Binder variants against the SET domain of Arabidopsis MEDEA

Target, the SET domain of the Arabidopsis thaliana histone-lysine N-methyltransferase MEDEA: KKILIGKSDVHGWGAFTWDSLKKNEYLGEYTGELITHDEANERGRIEDRIGSSYLFTLNDQLEIDARRKGNEFKFLNHSARPNCYAKLMIVRGDQRIGLFAERAIEEGEELFFDYC

Starting design, an 85-residue minibinder: SLIKKFIKDLTELLKELQDKYGDDKDAKKIAKIIKEGIKVAKKALASKGDRKKRDKYHDEFNNIARKLKDKYEDFAEKQYEKANN

Predicted complex (target, then binder):
Amino acid sequence: KKILIGKSDVHGWGAFTWDSLKKNEYLGEYTGELITHDEANERGRIEDRIGSSYLFTLNDQLEIDARRKGNEFKFLNHSARPNCYAKLMIVRGDQRIGLFAERAIEEGEELFFDYC
Amino acid sequence: SLIKKFIKDLTELLKELQDKYGDDKDAKKIAKIIKEGIKVAKKALASKGDRKKRDKYHDEFNNIARKLKDKYEDFAEKQYEKANN
């Protein structure tokens, strides 16, 4: 699905849908560098200081760090009332994070998911 | 339109950056990237109704926005380190 990156209405940079989306429509994969929890903890201190978090817990051993190697979905900001959700997917034996529309979303809306 | 919003936002961002950090070497590099983004966004706006040009400028704009976000985060990190040294 096509998204555009621009200034967020709520925090820093954000992702906006180009087209309308239907409930449960698949948007794409949250990509990045696979790192250990210890390494993520160290990187997280820096990311917290600059006000941007790119770390996504994948499983008991690994996190995804989208800061340098992530795709455009790293730009989705957090909301406690999101319009997107993340789901663990198994693709050819590998764990991956997919992003989906939580509800119908109109063209041009900013996209959010719950980081927690 | 979303593109008009992006042009407005980038124009404001450019002014804020230049007002606050106008002489900073890294800020000048970021300002150049913002100006590129505005130019591409204006081309996308002018290409309304041409699907091939729209898709091209969409990809180009996202590449610029990604580069801009990275440069801003590097800049913010450097400013934080300066404040704590």
């Amino acid at each position: 699905k096509k998204i555009l990156i621009g200034k967020s209405d709520v925090h820093g940079w954000g992702a906006f849908t180009w087209d309308s989306l239907k409930k449960n429509e698949y948007l794409g994969e949250y990509t990045g560098e696979l790192i250990t929890h210890d390494e993520a903890n160290e990187r997280g201190r820096i990311e917290d200081r600059i006000g941007s978090s790119y770390l996504f817990t994948l499983n008991d051993q690994l996190e995804i760090d989208a800061r340098r190697k992530g795709n455009e979905f790293k730009f989705l900001n957090h909301s406690a009332r999101p319009n997107c959700y993340a789901k663990l997917m198994i693709v050819r034996g590998d764990q991956r994070i997919g992003l989906f529309a939580e509800r119908a979303i109109e063209e041009g809306e900013e996209l959010f998911f719950d980081y927690c | 339109s979303l593109i008009k919003k992006f042009i407005k936002d980038l124009t404001e961002l450019l002014k804020e950056l230049q007002d606050k950090y106008g002489d900073d070497k890294d800020a000048k590099k970021i300002a150049k990237i913002i100006k590129e983004g505005i130019k591409v966004a204006k081309k996308a706006l002018a290409s309304k109704g041409d699907r091939k040009k729209r898709d091209k400028y969409h990809d180009e704009f996202n590449n610029i926005a990604r580069k801009l976000k990275d440069k801003y985060e590097d800049f913010a990190e450097k400013q934080y380190e300066k404040a704590n040294n």

The target site combined strand residues, including L4, I5, W13 and F16, with helices and loops carrying I50, Y54, R67 and F75. The starting binder laid helix 1 against the strands and ran helix 3 across both regions. All structures and binding outcomes here came from a model, and none was measured.

1. The first variant, F6->V in helix 1 with L68->M in helix 3, was predicted to be harmless. Phenylalanine had covered target L4, I5, G6 and F16, whereas the smaller valine reached only L4, which binder F61 now also touched. Methionine took over leucine's contact with target W13. With no advantage gained, the starting design remained the current lead.

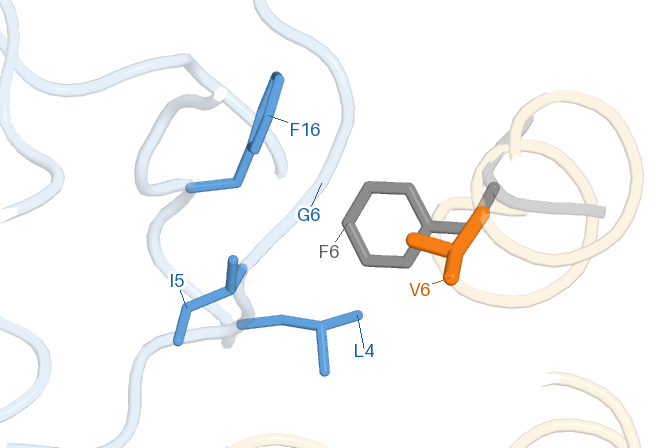
Binder F6->V beside target L4, I5, G6 and F16, with the old side chain gray, the new one orange and target residues blue. The close-ups each come from a single predicted structure, whose polar contacts are dashed; the text follows the consensus of the predictions, so the two can differ.

2. E77->D in helix 3 left predicted binding about the same, and the lead stood. Glutamate had rested against target I46 and formed a salt bridge with target R67. Aspartate, one methylene shorter, made no lasting contact, and binder D70 and D74 also lost salt bridges, suggesting that these charge pairs were dispensable.

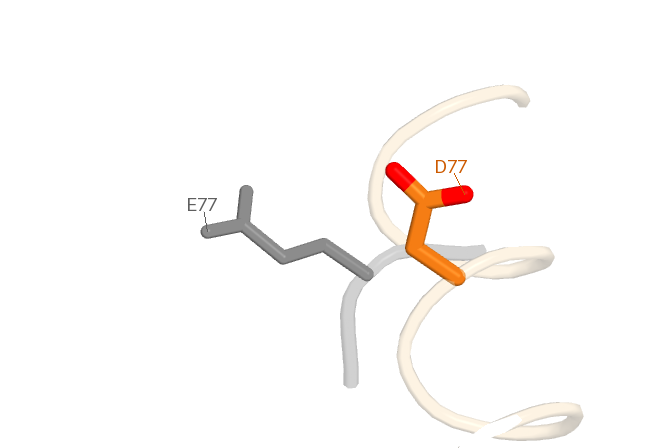
Binder E77->D, with the old binder laid onto the new pose and no target residue near enough to draw.

3. R66->F and Y80->E, both in helix 3, performed on a par with the lead in silico and were not kept. Position 66 traded its salt bridge to target E72 for ring packing against target I5, N71, E72 and K74, while staying on F75. The broader packing may have offset the lost charge pair. Position 80 still touched target R49.

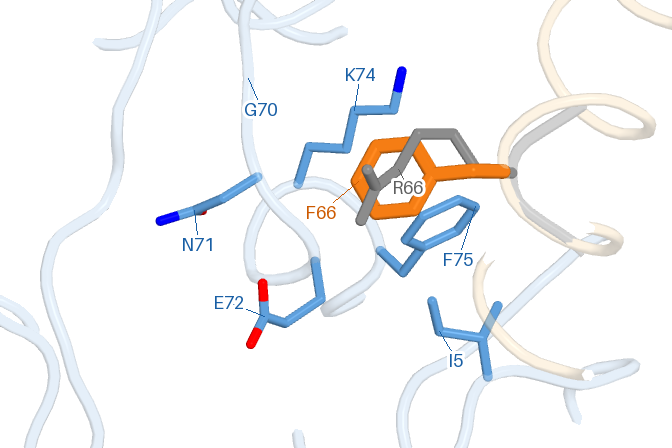
Binder R66->F among target I5, G70, N71, E72, K74 and F75.

4. D9->S in helix 1 with E73->V in helix 3 was predicted to impair binding. Aspartate had lain against target K7. Glutamate had touched target I50, hydrogen-bonded to S52 and Y54, and paired with R67, polar interactions that a valine side chain cannot supply. The model could not place this variant reliably, so its contacts were unknown and neither swap could be singled out.

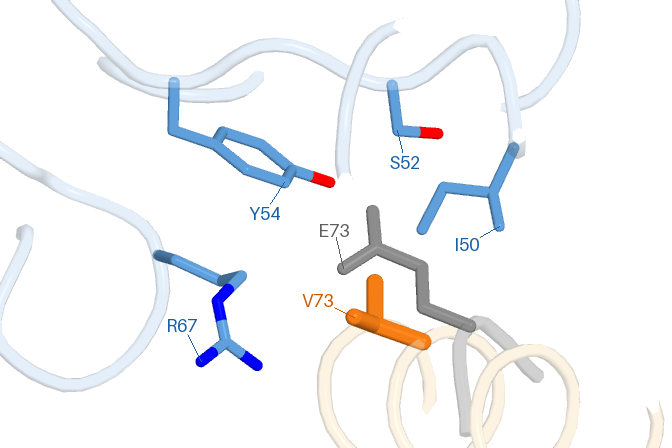
Binder E73->V with target I50, S52, Y54 and R67.

5. F6->Q in helix 1 with Y72->L in helix 3 outperformed the starting design in silico and became the current lead. Glutamine gave up most of the ring's packing but stayed against target G6 and hydrogen-bonded to the backbone of target K7. Leucine grazed target W13, where tyrosine had made no persistent contact. Binder L2 also reached target W18, and binder F61 reached target L4. Either swap could have supplied the gain.

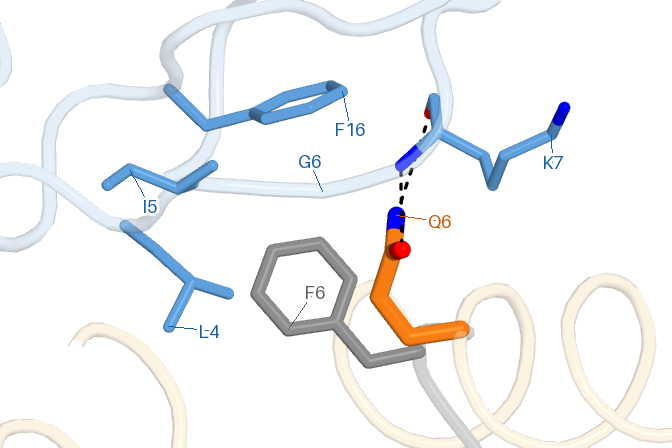
Binder F6->Q with target L4, I5, G6, K7 and F16.

6. With I3->P and Q6->V in helix 1, the design was less likely to bind, by the model. Proline lost isoleucine's contact with target W18, and valine touched target L4 but could not keep glutamine's hydrogen bond to the target backbone. Those losses, or proline's constraint on the start of the helix, may have been responsible.

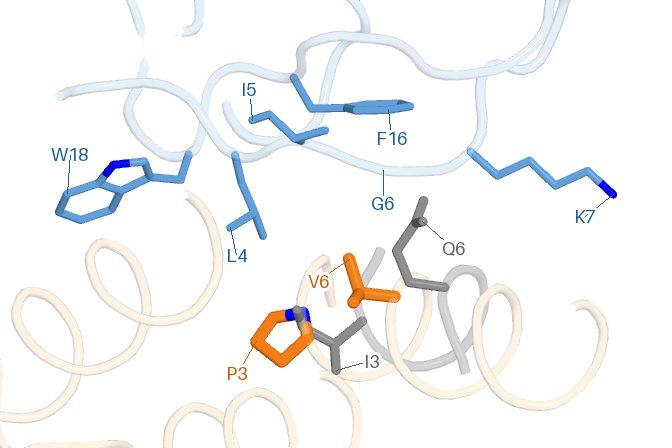
Binder Q6->V and I3->P with target L4, I5, G6, K7, F16 and W18.

7. K69->V, a single swap in helix 3, was predicted to improve binding and was carried forward. Lysine had lain against target W13 and F75 while hydrogen-bonding to target S52. Valine kept the aromatic neighbours without that bond, probably suiting them better because it brought no charge to a nonpolar patch. Binder L13 also met target W13, and binder Q6 now bonded to the backbone of target I5.

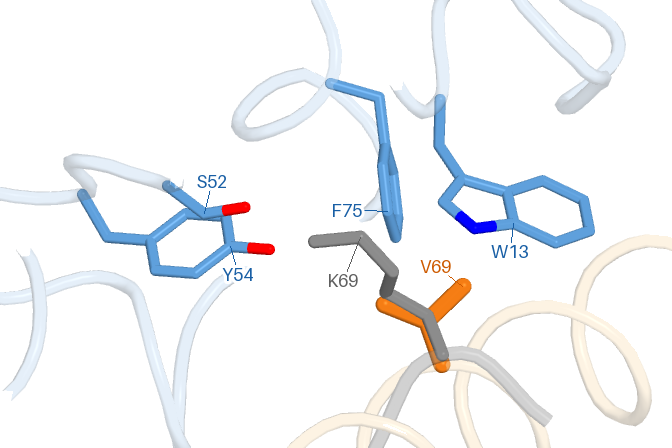
Binder K69->V with target W13, S52, Y54 and F75.

8. L2->K in helix 1 with E73->W in helix 3 underperformed the current lead in silico. Leucine had covered target L4 and F16, but lysine touched target G108 instead. Tryptophan spread over target E47, I50, S52, Y54 and R67 without glutamate's hydrogen bonds or salt bridge. The cost could have come from lost hydrophobic cover, lost polar bonds or both.

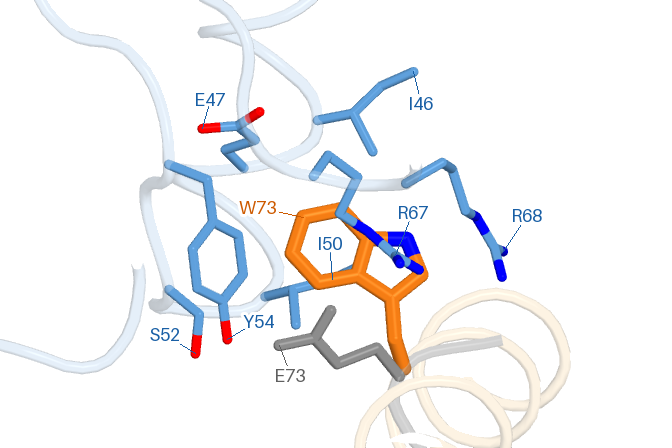
Binder E73->W with target I46, E47, I50, S52, Y54, R67 and R68.

9. Q6->E in helix 1 and R54->N in helix 3 were together predicted to be harmless, leaving the lead unchanged. Glutamate stayed on target L4 but lost the bond to the target I5 backbone, consistent with its lack of an amide donor. Arginine had only brushed target W18 and D19 in this lead, and asparagine still brushed W18.

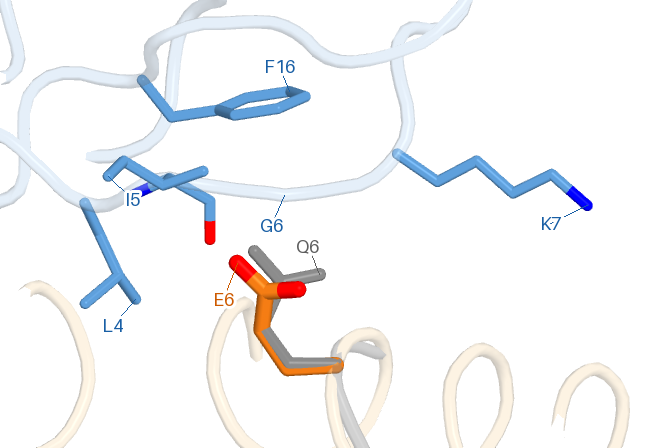
Binder Q6->E with target L4, I5, G6, K7 and F16.

10. N62->Q in helix 3 was predicted to impair binding severely. Asparagine had hydrogen-bonded to the backbone of target I3 and I5 and nestled against L4 and I5. Glutamine made the same contacts, so these did not explain the drop. Its extra methylene may have strained the fit against the strand, since binder F61 lost touch with target L4 and binder R66 with target F75.

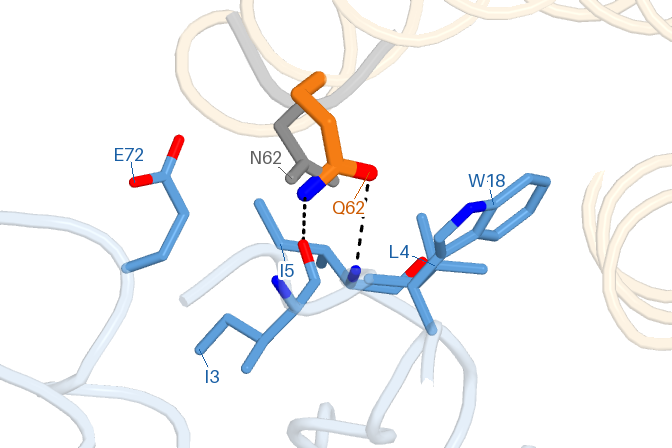
Binder N62->Q with target I3, L4, I5, W18 and E72.

11. The helix 3 pair N62->S and V69->E was far less likely to bind than the lead, by the model. Serine lost asparagine's bonds to the target strand and only skimmed target E72. Glutamate kept target F75 and bonded to target Y54, but left W13. Too short a reach at 62 and a charge back in the aromatic patch were both plausible causes.

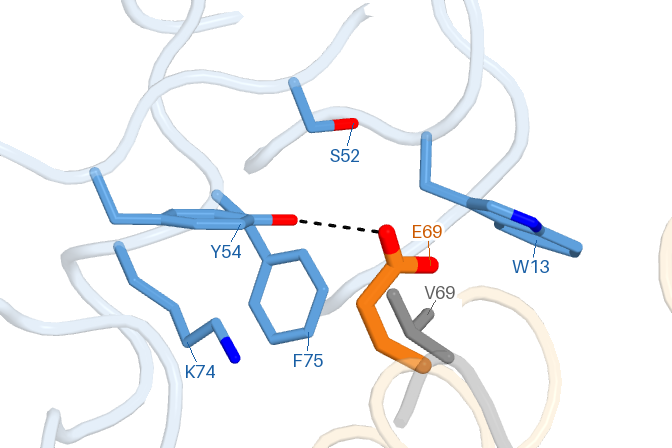
Binder V69->E with target W13, S52, Y54, K74 and F75.

12. Q6->W in helix 1 with F61->L in helix 3 was predicted to be helpful, and this variant became the current lead. Both positions stayed on target L4, and tryptophan, whose ring NH is a donor, preserved the bond to the target I5 backbone. Binder L10 joined the packing around target W13, and binder K5 regained a salt bridge with target D9. A larger residue at 6 and a smaller one at 61 may have fitted together better, though neither was tested alone.

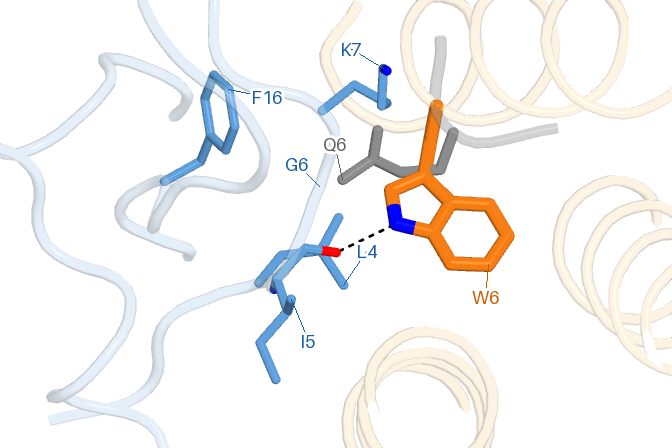
Binder Q6->W with target L4, I5, G6, K7 and F16.

13. R54->M in helix 3 made little difference in silico and was not kept. In the current lead, arginine lay on target W18, bonded to its backbone and formed salt bridges with target D19 and E107. Methionine retained only the packing, suggesting that those polar links added little net benefit.

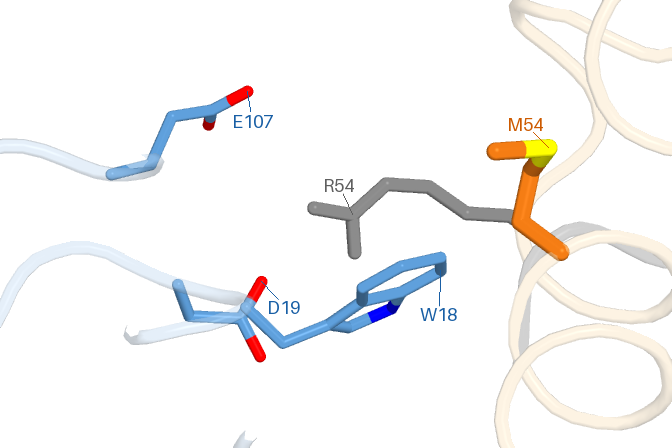
Binder R54->M with target W18, D19 and E107.

14. D9->E in helix 1 with R66->T in helix 3 was predicted to be harmful. Position 9 still met target K7. Arginine, though close to the positive target K74, had pressed against target I5 and N71 and bonded to the backbone of G70 and N71. Threonine scarcely reached target I5 and F75. Since phenylalanine had been tolerated at 66, lost bulk was a plausible cause, although the swap at 9 could not be excluded.

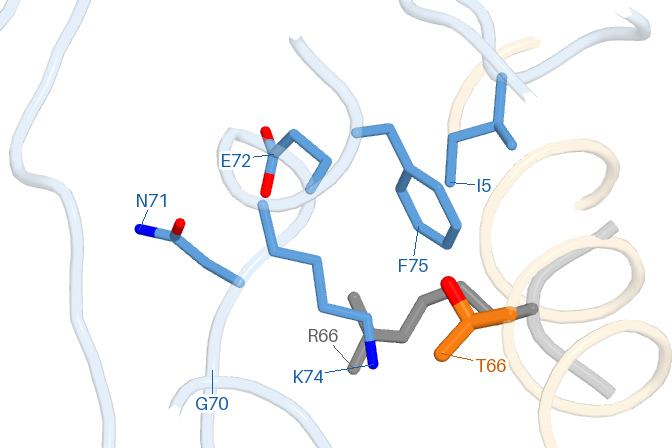
Binder R66->T with target I5, G70, N71, E72, K74 and F75.

15. D59->E in helix 3 left the design about as likely to bind, by the model, and the lead stood. The longer acid lost aspartate's salt bridge to target K2 and found no stable partner, while binder D55 lost its hydrogen bond to target W18. Neither interaction appeared essential.

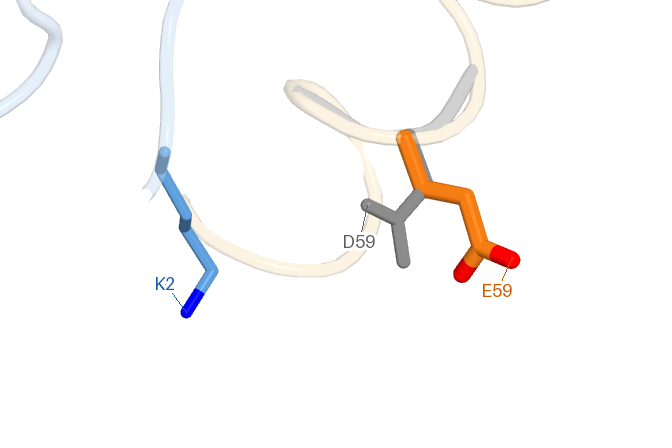
Binder D59->E with target K2.

16. V69->I in helix 3 was predicted to be harmless but was not adopted. Isoleucine sat against target W13 and F75 as valine had, while binder L68 slipped off W13. The patch seemed to accept either branched nonpolar residue.

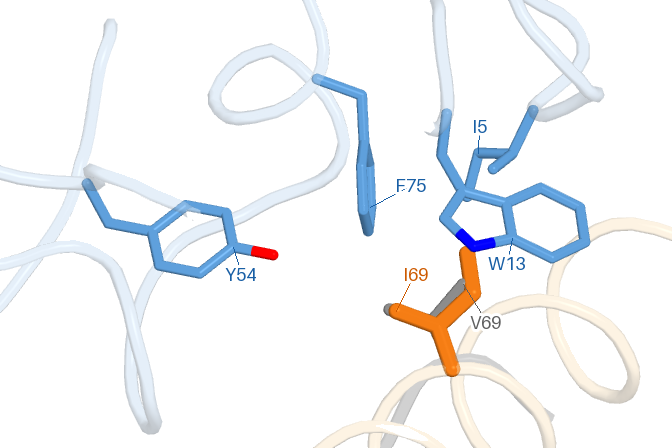
Binder V69->I with target I5, W13, Y54 and F75.

The best design was variant 12, which differed from the start by F6->W, F61->L, K69->V and Y72->L. It far outperformed the starting design in silico, and its interface was modelled with confidence.

Final sequence: SLIKKWIKDLTELLKELQDKYGDDKDAKKIAKIIKEGIKVAKKALASKGDRKKRDKYHDELNNIARKLVDKLEDFAEKQYEKANN

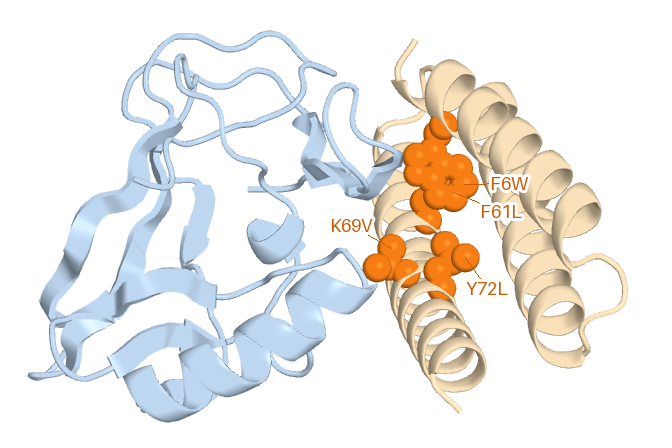
The whole final complex, with the target pale blue, the binder pale orange and side chains that differ from the start as orange spheres.

The predictions favored a binder that hydrogen-bonds to the backbone of the target's I3 to I5 strand and covers the nonpolar side chains nearby. Single swaps gave the clearest evidence: asparagine at binder 62, where even glutamine was very costly, and valine or isoleucine at 69, against target W13 and F75. In the best design, binder L10, L13, L68 and L72 also surrounded target W13, while binder L2, W6 and L61 covered target L4.

Paired swaps pointed more tentatively to a hydrogen-bond donor at binder 6, a large side chain at 66, and glutamate at 73 facing target S52 and Y54. Salt bridges from binder 54, 59 and 77 could each be lost at little predicted cost. The predictions argued against changing side-chain length at 62 or placing a charge at 69 and, less certainly, against lysine at 2, proline at 3, replacing aspartate at 9, a small residue at 66 or a hydrophobic one at 73.